Client: The target is a DUF3892 domain-containing protein from Caldimonas, and the binder is an antibody Fv with a heavy chain (HC) and a light chain (LC), each numbered sequentially.
Target sequence: MKEYEITCVTLAEGGTGHEHITHIGNLRGKWQLDLDTAISRIHQQLELFYTVDRHTGEHQYLRIVREEGKRPHLRVRAGGRWKDTLLELPPCNEHCALL
Starting Fv: VH: QVQLVQSGAEVKKPGSSVKVSCKASGGIFEIYLWSWVRQAPGQGLEWMGWIKVLANSTNYAQKFQGRVIITADESSNTAYMELNSLKSEDTAVYYCAKLALYGGDGKSGNDSDAKDIWGQGTMVTVSS VL: DIVLTQTPLSLPVSLGDQASISCRSSQSLDSENGNTYLHWYLQKPGQSPKLLIYKVSNRASGVPDRFSGSGSGTDFTLKISRVEAEDLGVYFCSQTTGDLTTTFGAGTKLELK

A model of the two together, with the target as the first chain:
């Protein structure tokens, strides 16, 4: 499986929650990927996505979350707890090519 | 290297349940797809199902649907397979495994998807 | 479900013989991504199965080059160019679908005459 670091996200206009993330990406790598494609690749055992804990250097993997009343989305889970890490990332920019 | 160690042999009565554990070490537990495969004495291999932790999903062979429950505990790096309503024909060795489902293209020597990992097996005997 | 039919079920050989084992699928194993997820395993007595060949023709790490796999669609073959004592045991083919469902063939026992 190929593993990719996530350093940016794109939210739907007016959205503030994980269910409003529309793209994940990497600013240095200059790419972004639509959320439904990312979910499909995780589910199919093709690709993995992670954030790096700045304190420990630990890779923290994105996991599919399914909640009633919300679209399927991605969150980081580490140490037995759900994290807000993705919502704390900067937005992806115009240099991030859609894959 | 990832290693898989399973719980010990069990003797069960018909109609009861068994829960076999599979502890992974030497790798990142949540990134793999953990499969369960059984083998009756003198018989072939039979896939039972898998768990994908990152996808929060399971998949079961049709034969076992409704009788098998596969779970995972990330805090202990352990997968579990529970088989209910046991019958004598459920007597088998039960393996946990990371199977080579979507292997790499063979161009890289380090693609973990092209490598299988098997537990040692757990003998479950169902007798009256 | 996809059914894999192995022939023969028992294959008696002498050491140094060439051996050939067939695996036939009830439906084509071609996939959208151009890969065919047909694999071969060897199980020696008292051991767990061990991957031998993956995706039709790729040898797993440490597998000698006397093992080769071939085939496409519904018909697949494992060949051993010169059987050695360590090659004796039961050979299984397996397939994995796009939903990651797996099935195994019934096995072929490679044994001495």
């Amino acid at each position: 499986m190929k593993e990719y670091e996530i350093t940016c996200v794109t939210l739907a206009e007016g959205g503030t929650g994980h269910e409003h993330i529309t793209h994940i990406g990497n600013l240095r790598g200059k790419w972004q990927l639509d959320l439904d494609t990312a979910i499909s690749r995780i589910h199919q055992q093709l690709e993995l996505f992670y954030t790096v804990d700045r304190h420990t250097g630990e890779h923290q993997y994105l996991r599919i979350v399914r909640e009633e009343g919300k679209r399927p989305h991605l969150r980081v889970r580490a140490g037995g707890r759900w994290k807000d890490t993705l919502l704390e990332l900067p937005p992806c920019n115009e240099h991030c090519a859609l894959l | 290297q990832v290693q898989l160690v399973q719980s010990g042999a069990e003797v069960k009565k018909p109609g009861s349940s068994v829960k076999v554990s599979c502890k992974a070490s030497g790798g990142i537990f949540e990134i793999y797809l953990w499969s369960w495969v059984r083998q009756a004495p003198g018989q072939g291999l039979e896939w039972m199902g898998w768990i994908k932790v990152l996808a929060n999903s399971t998949n079961y062979a049709q034969k076992f649907q409704g009788r098998v429950i596969i779970t995972a505990d990330e805090s202990s790096n352990t997968a579990y397979m529970e088989l209910n309503s046991l019958k004598s024909e459920d007597t088998a060795v039960y393996y946990c495994a990371k199977l080579a489902l979507y292997g790499g293209d063979g161009k890289s020597g380090n693609d973990s998807d092209a490598k299988d990992i098997w537990g040692q097996g757990t003998m479950v005997t169902v007798s009256s | 479900d996809i059914v894999l039919t192995q022939t023969p079920l028992s294959l008696p050989v002498s050491l140094g013989d060439q051996a050939s084992i067939s695996c036939r699928s009830s439906q084509s194993l071609d996939s959208e991504n151009g890969n065919t997820y047909l694999h071969w395993y060897l199980q020696k007595p008292g051991q767990s199965p061990k991957l031998l060949i993956y995706k039709v023709s790729n040898r797993a790490s440490g597998v000698p080059d006397r093992f080769s796999g071939s085939g496409s669609g519904t018909d697949f073959t494992l060949k051993i160019s010169r059987v050695e004592a360590e090659d004796l045991g039961v050979y299984f083919c397996s397939q994995t679908t796009g939903d990651l469902t797996t099935t195994f063939g019934a096995g072929t026992k490679l044994e001495l005459k």
Every structure here is a computed model, and whether an edit helps, harms or leaves binding unchanged is likewise a computed judgement, not a measurement.

Client: Trial 1 is the edit E30S in the HC. What happens when this CDR-H1 glutamate becomes serine?

Consultant: Binding is predicted to be strongly impaired, so the starting design remains the running best. HC E30 touches the target's Y61 and R63 only lightly, yet with S30 the model no longer places the binder on the target with confidence. Serine is smaller and uncharged, so losing a negative charge near the positive R63 may contribute. With so light a contact, that is a tentative reading.

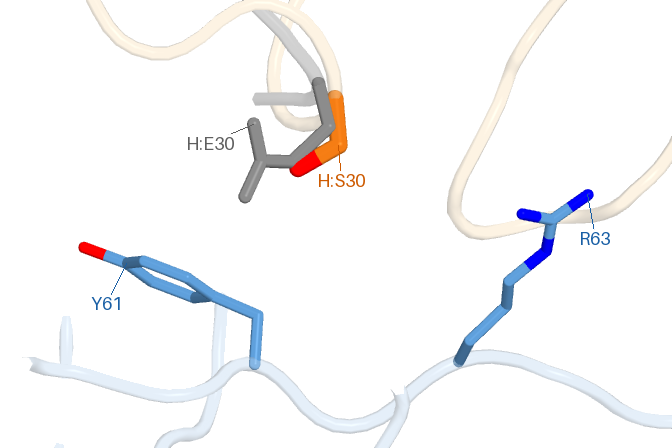
HC E30S beside the target's Y61 and R63, with the old side chain in gray, the new one in orange and the target's residues in blue. Here and below, any dashes link polar atoms that lie close in one sampled model; the text counts only contacts that most of the models share.

Client: Trial 2 stays in CDR-H1 with the edit I31Y in the HC. Does a larger, aromatic side chain suit that spot?

Consultant: The predictions say no: this edit, too, is expected to impair binding severely, and it is not kept. HC I31 lies against the target's L48 and Y61, two strand residues, while its backbone hydrogen-bonds to Q45. With Y31 there is no reliable placement from which to read new contacts. Tyrosine is bulkier than isoleucine and carries a polar hydroxyl, so it may fit poorly where a compact greasy side chain sat.

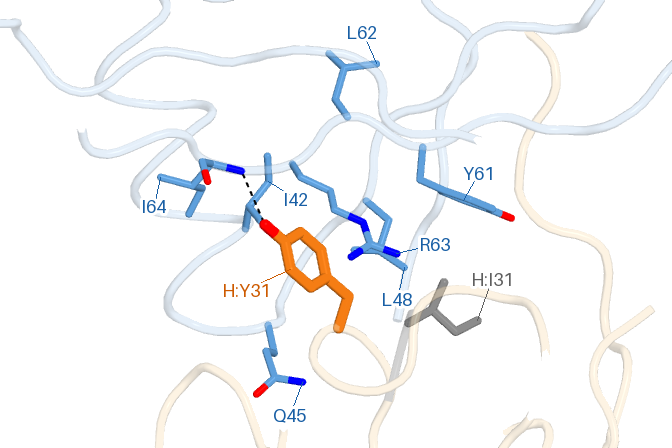
HC I31Y with the surrounding target residues, including Q45, L48, Y61 and R63.

Client: Trial 3 combines three HC edits: E30Y in CDR-H1, and V53D and N56W in CDR-H2. How does the set fare?

Consultant: It is predicted to impair binding by a large margin, and the starting design still stands. Before the edits, all three positions make only slight contacts: E30 with the target's Y61 and R63, V53 with R63, and N56 with I64 and R66. Afterwards the model again loses confidence in where the binder sits. The old contacts do not explain so large a drop, since D53 would bring a negative charge towards R63, which looks favorable on paper. The three edits cannot be separated.

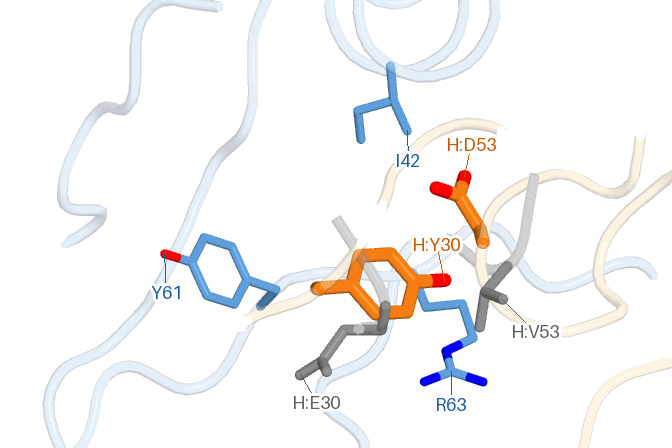
HC E30Y and V53D near the target's I42, Y61 and R63, with the variant laid onto the earlier design's pose.

Client: Trial 4 pairs G103N in CDR-H3 of the HC with G98L in CDR-L3 of the LC. What do two side chains in place of two glycines do?

Consultant: The pair is predicted to improve binding, and it becomes the running best. HC G103 has no steady contact with the target, whereas N103 lightly touches M1. LC G98 lightly touches the target's Q44, and L98 loses even that. Such small changes do not explain the gain, and neither edit can claim it alone.

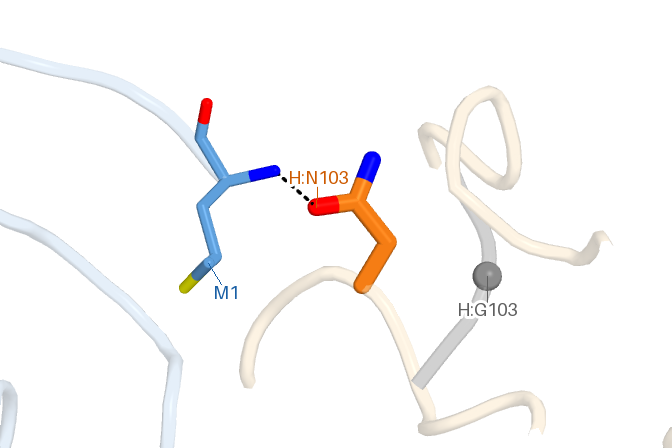
HC G103N beside the target's M1.

Client: Trial 5 builds on that design with three HC edits: I31F in CDR-H1, V53L in CDR-H2 and S108V in CDR-H3. Is this better?

Consultant: No, binding is predicted to be impaired, and the trial 4 design is retained. HC I31 rests on the target's L48 and Y61, but F31 makes no steady contact. L53 keeps V53's light touch on R63, while V108 drops S108's light touch on K2. Elsewhere, HC I28 comes away from Y61. The bulkier aromatic at 31 may be a poor fit, as tyrosine may have been, but three edits moved together.

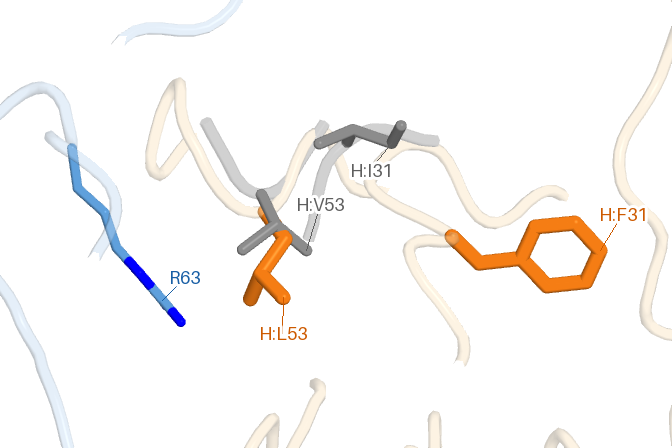
HC I31F and V53L near the target's R63, with the old binder laid onto the new pose.

Client: Trial 6 takes V53L in the HC by itself. What does the longer side chain do alone?

Consultant: Alone, it is predicted to improve binding, so L53 is carried forward. The local contact hardly changes, as V53 and L53 both brush the target's R63. Elsewhere, HC E30 gains a salt bridge with R63, while HC A55 loses its contact with H43. The new salt bridge is the visible benefit, but the contacts do not settle whether it accounts for the gain.

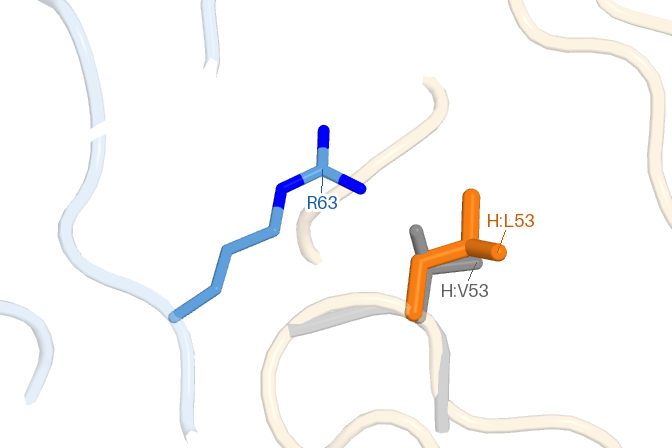
HC V53L beside the target's R63.

Client: Trial 7 is N110D in CDR-H3 of the HC, which swaps a neutral side chain for a negative one. Any effect?

Consultant: None to speak of; predicted binding is about the same, and N110 stays. It touches the target's M1 only lightly, and D110 has no steady contact at all. A position with so little contact probably has little to lose.

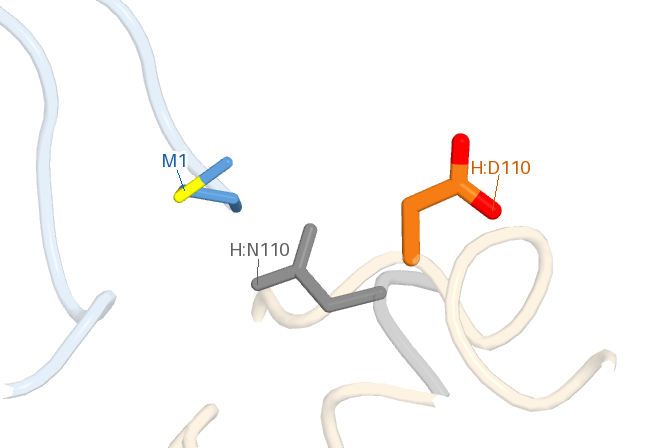
HC N110D beside the target's M1.

Client: Trial 8 returns to E30S in the HC, now on the running best. Is the result the same as in trial 1?

Consultant: It is not: this time the edit is predicted to leave binding about level, and E30 is kept. HC E30 now lies against the target's Y61 and R63 and forms a salt bridge with R63. S30 only grazes R63, and HC E74 in the framework also loses its salt bridge with R77. The contacts do not explain why these losses cost so little. The same edit mattered greatly in the starting design, so its effect depends on the rest of the binder.

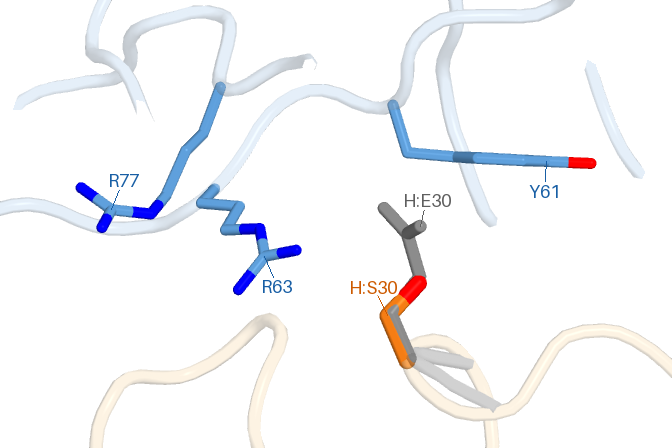
HC E30S with the target's Y61, R63 and R77.

Client: Trial 9 is N56I in CDR-H2 of the HC. Does a greasy side chain help here?

Consultant: Binding is predicted to be impaired, so N56 stays. Its backbone hydrogen-bonds to the target's R66; I56 loses that bond and leans on W82 instead. Nearby, HC L54 loses its contacts with L48 and Y61, and HC E74 loses its salt bridge with R77. The new hydrophobic contact with W82 probably does not repay the loss of L54's.

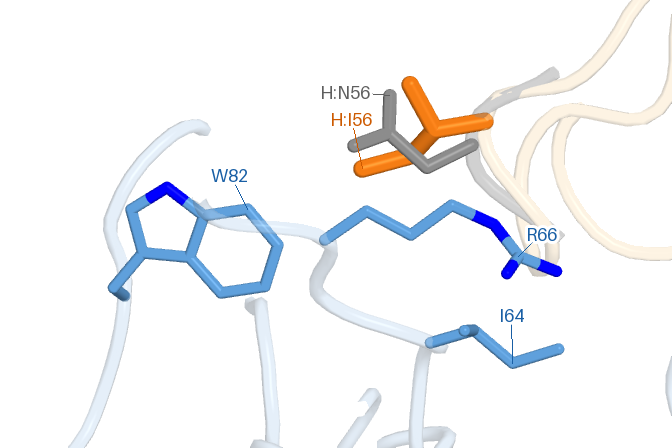
HC N56I with the target's I64, R66 and W82.

Client: Trial 10 makes three HC edits: L54I and N56G in CDR-H2, and L101N in CDR-H3. What changes?

Consultant: Together they are predicted to improve binding, and all three enter the running best. I54 keeps L54's contacts with the target's L48, Y61 and R63 and its backbone-to-backbone hydrogen bond with I64, and adds I42. G56 keeps only light touches on I64 and R66, without N56's backbone bond to R66. L101 lies against Q45; N101 does too, and its side chain also hydrogen-bonds to Q45's backbone. Elsewhere, the side chain of HC D113 bonds to M1's backbone and LC L100 reaches Q45, while HC I31 loses its backbone bond to Q45. A polar side chain that can bond to Q45's backbone may help, but no single edit is isolated.

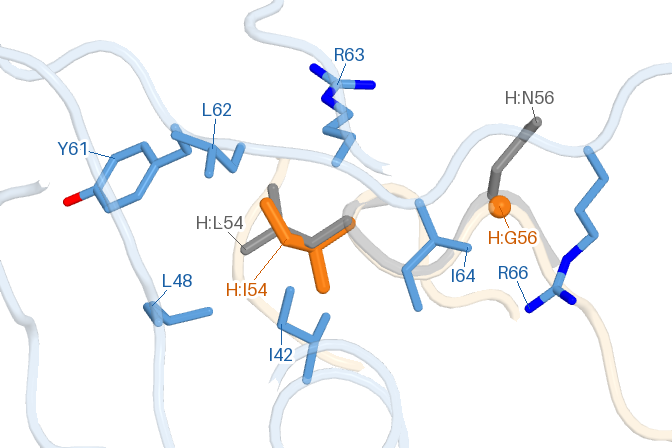
HC L54I and N56G among the target's I42, L48, Y61, R63, I64 and R66.

Client: Trial 11 also has three HC edits: L33I in CDR-H1, G56Q in CDR-H2 and N103T in CDR-H3. Do they add anything?

Consultant: They are predicted to impair binding, and the trial 10 design holds. Two positions gain contact: I33 sits more firmly on the target's Q45 than L33 did, and Q56 rests on W82 with a backbone hydrogen bond to R66. At the third, N103 had a side-chain hydrogen bond to Q44's backbone and contact with L46, whereas T103 only grazes M1 and Q45. Losing that bond may outweigh the gains, though the edits came as a set.

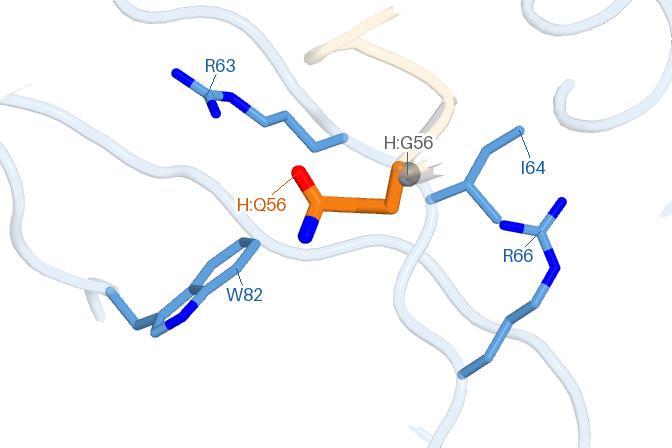
HC G56Q with the target's R63, I64, R66 and W82.

Client: Trial 12 is K52F in CDR-H2 of the HC, a charged side chain exchanged for an aromatic one. Is the charge missed?

Consultant: Apparently not, as binding is predicted to improve and F52 joins the running best. K52 lies against the target's H43 and Q45, and its side chain hydrogen-bonds to H43's backbone. F52 gives up that bond but keeps both neighbors. An aromatic ring against the histidine may more than compensate.

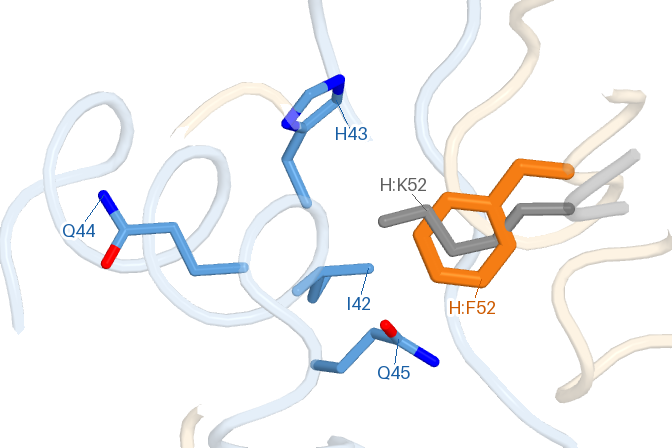
HC K52F with the target's I42, H43, Q44 and Q45.

Client: Trial 13 joins L53M in CDR-H2 of the HC to L98I in CDR-L3 of the LC. Are these close substitutes tolerated?

Consultant: Not as a pair; binding is predicted to be impaired, and neither is kept. M53 touches the target's R63 as lightly as L53 did. LC L98 lightly touches Q44, and I98 does not. HC I54 also loses its contact with I42, a hydrophobic loss that may matter, but which edit causes it is unclear.

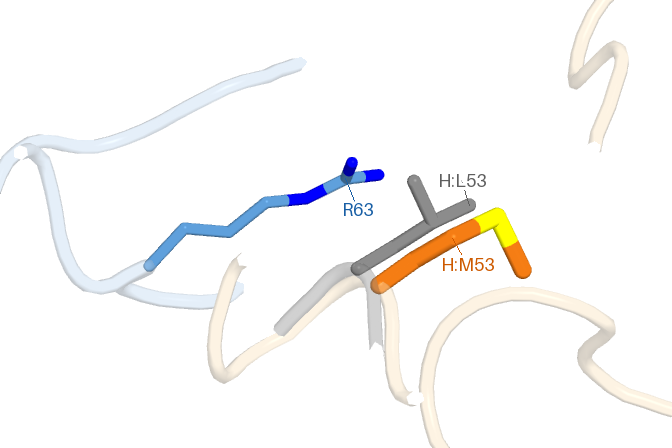
HC L53M beside the target's R63.

Client: Trial 14 sets I28G in CDR-H1 and A55V in CDR-H2 of the HC alongside L98I in the LC. What is the result?

Consultant: This set is predicted to impair binding as well, so the trial 12 design remains. HC I28 covers the target's Y61, and G28 has no steady contact. V55 preserves A55's contact with H43 and its backbone hydrogen bond to R66. LC I98 again lacks L98's light touch on Q44, and HC F52 comes away from H43. Glycine has no side chain to cover Y61, which is a likely part of the cost, though not an isolated one.

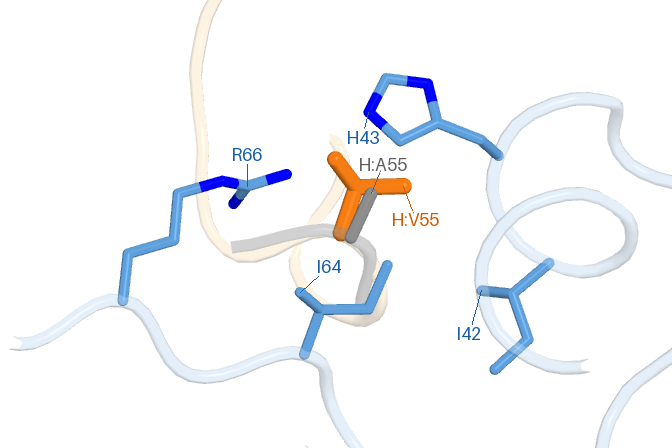
HC A55V with the target's I42, H43, I64 and R66.

Client: Trial 15 is S57E in CDR-H2 of the HC. Does a negative charge help near R66?

Consultant: Predicted binding is about unchanged, so S57 stays. S57 only grazes the target's H43 and R66, while E57 forms a hydrogen bond to H43 and a salt bridge with R66. HC A55 loses its contact with H43, however, which may offset part of the gain.

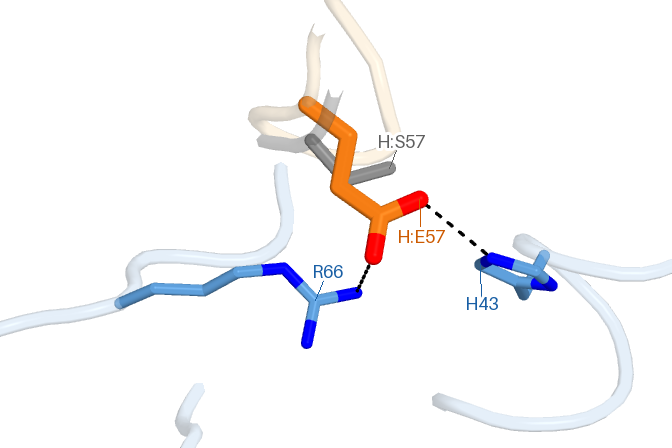
HC S57E with the target's H43 and R66.

Client: Trial 16 is S108D in CDR-H3 of the HC. Does charge matter at this position?

Consultant: Not noticeably; the edit is predicted to be neutral, and S108 is retained. Neither S108 nor D108 makes steady contact with the target, which is consistent with the flat result.

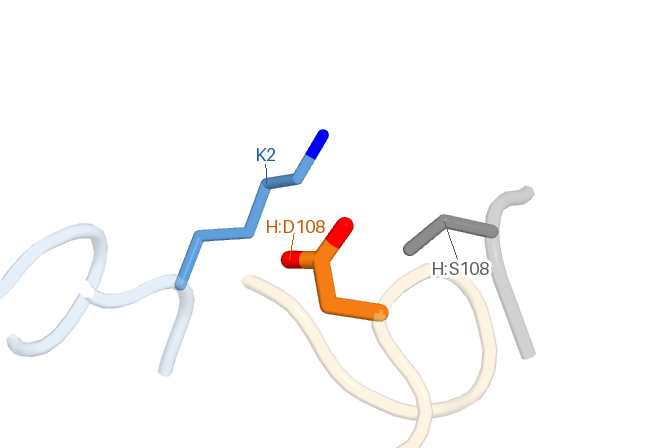
HC S108D near the target's K2, with the old binder laid onto the new pose.

Client: Which design is the overall best?

Consultant: It is the one reached in trial 12, carrying K52F, V53L, L54I, N56G, L101N and G103N in the HC and G98L in the LC. Its binding is predicted to be far better than the starting design's.
Final Fv: VH: QVQLVQSGAEVKKPGSSVKVSCKASGGIFEIYLWSWVRQAPGQGLEWMGWIFLIAGSTNYAQKFQGRVIITADESSNTAYMELNSLKSEDTAVYYCAKLANYNGDGKSGNDSDAKDIWGQGTMVTVSS VL: DIVLTQTPLSLPVSLGDQASISCRSSQSLDSENGNTYLHWYLQKPGQSPKLLIYKVSNRASGVPDRFSGSGSGTDFTLKISRVEAEDLGVYFCSQTTLDLTTTFGAGTKLELK

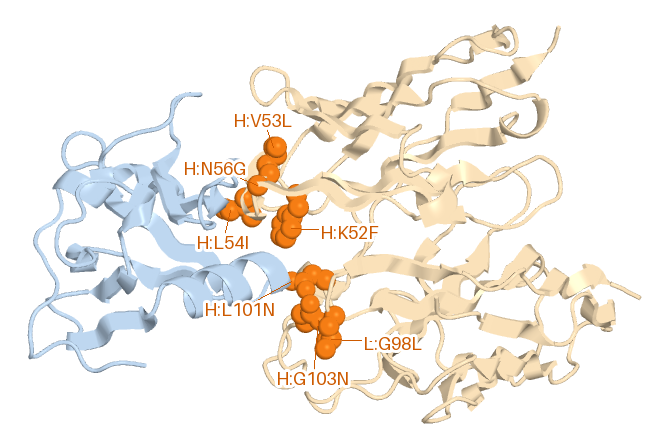
The whole final complex, with the target in pale blue, the binder in pale orange and the side chains that differ from the start as orange spheres.

Client: What, then, does this target want from a binder?

Consultant: The predictions favor compact, greasy side chains over the target's I42, L48 and Y61. HC I28, I31 and I54 supply them. Aromatics at 31 are best avoided: tyrosine fails alone, and phenylalanine fails within a set. Glycine at 28 also looks unwise, though it was tried only alongside other edits.

Around H43 and Q45, an aromatic at HC 52 is favored over lysine. Beside it, leucine at 53 is favored over valine. HC 56 seems best kept small: isoleucine fails alone, tryptophan and glutamine fail in sets, and glycine arrives with a winning set.

CDR-H3 should offer polar side chains to the exposed backbone of the target's Q44 and Q45, as N103 and N101 do in the final model. The support is indirect, because both asparagines came in with other edits, as did the threonine that failed at 103.

The target's R63 and R77 invite negative charge, and HC E74 forms salt bridges with both, though it was never varied. HC E30 also pairs with R63, but its value depends on context: serine there is very costly in the starting design and neutral later.

HC 57, 108 and 110 tolerate the single changes tried, so they offer little leverage. At LC 98, leucine is the safer choice, since isoleucine appears only in sets that fail. Above all, a new contact is not a gain if it disturbs the hydrophobic core around HC 54.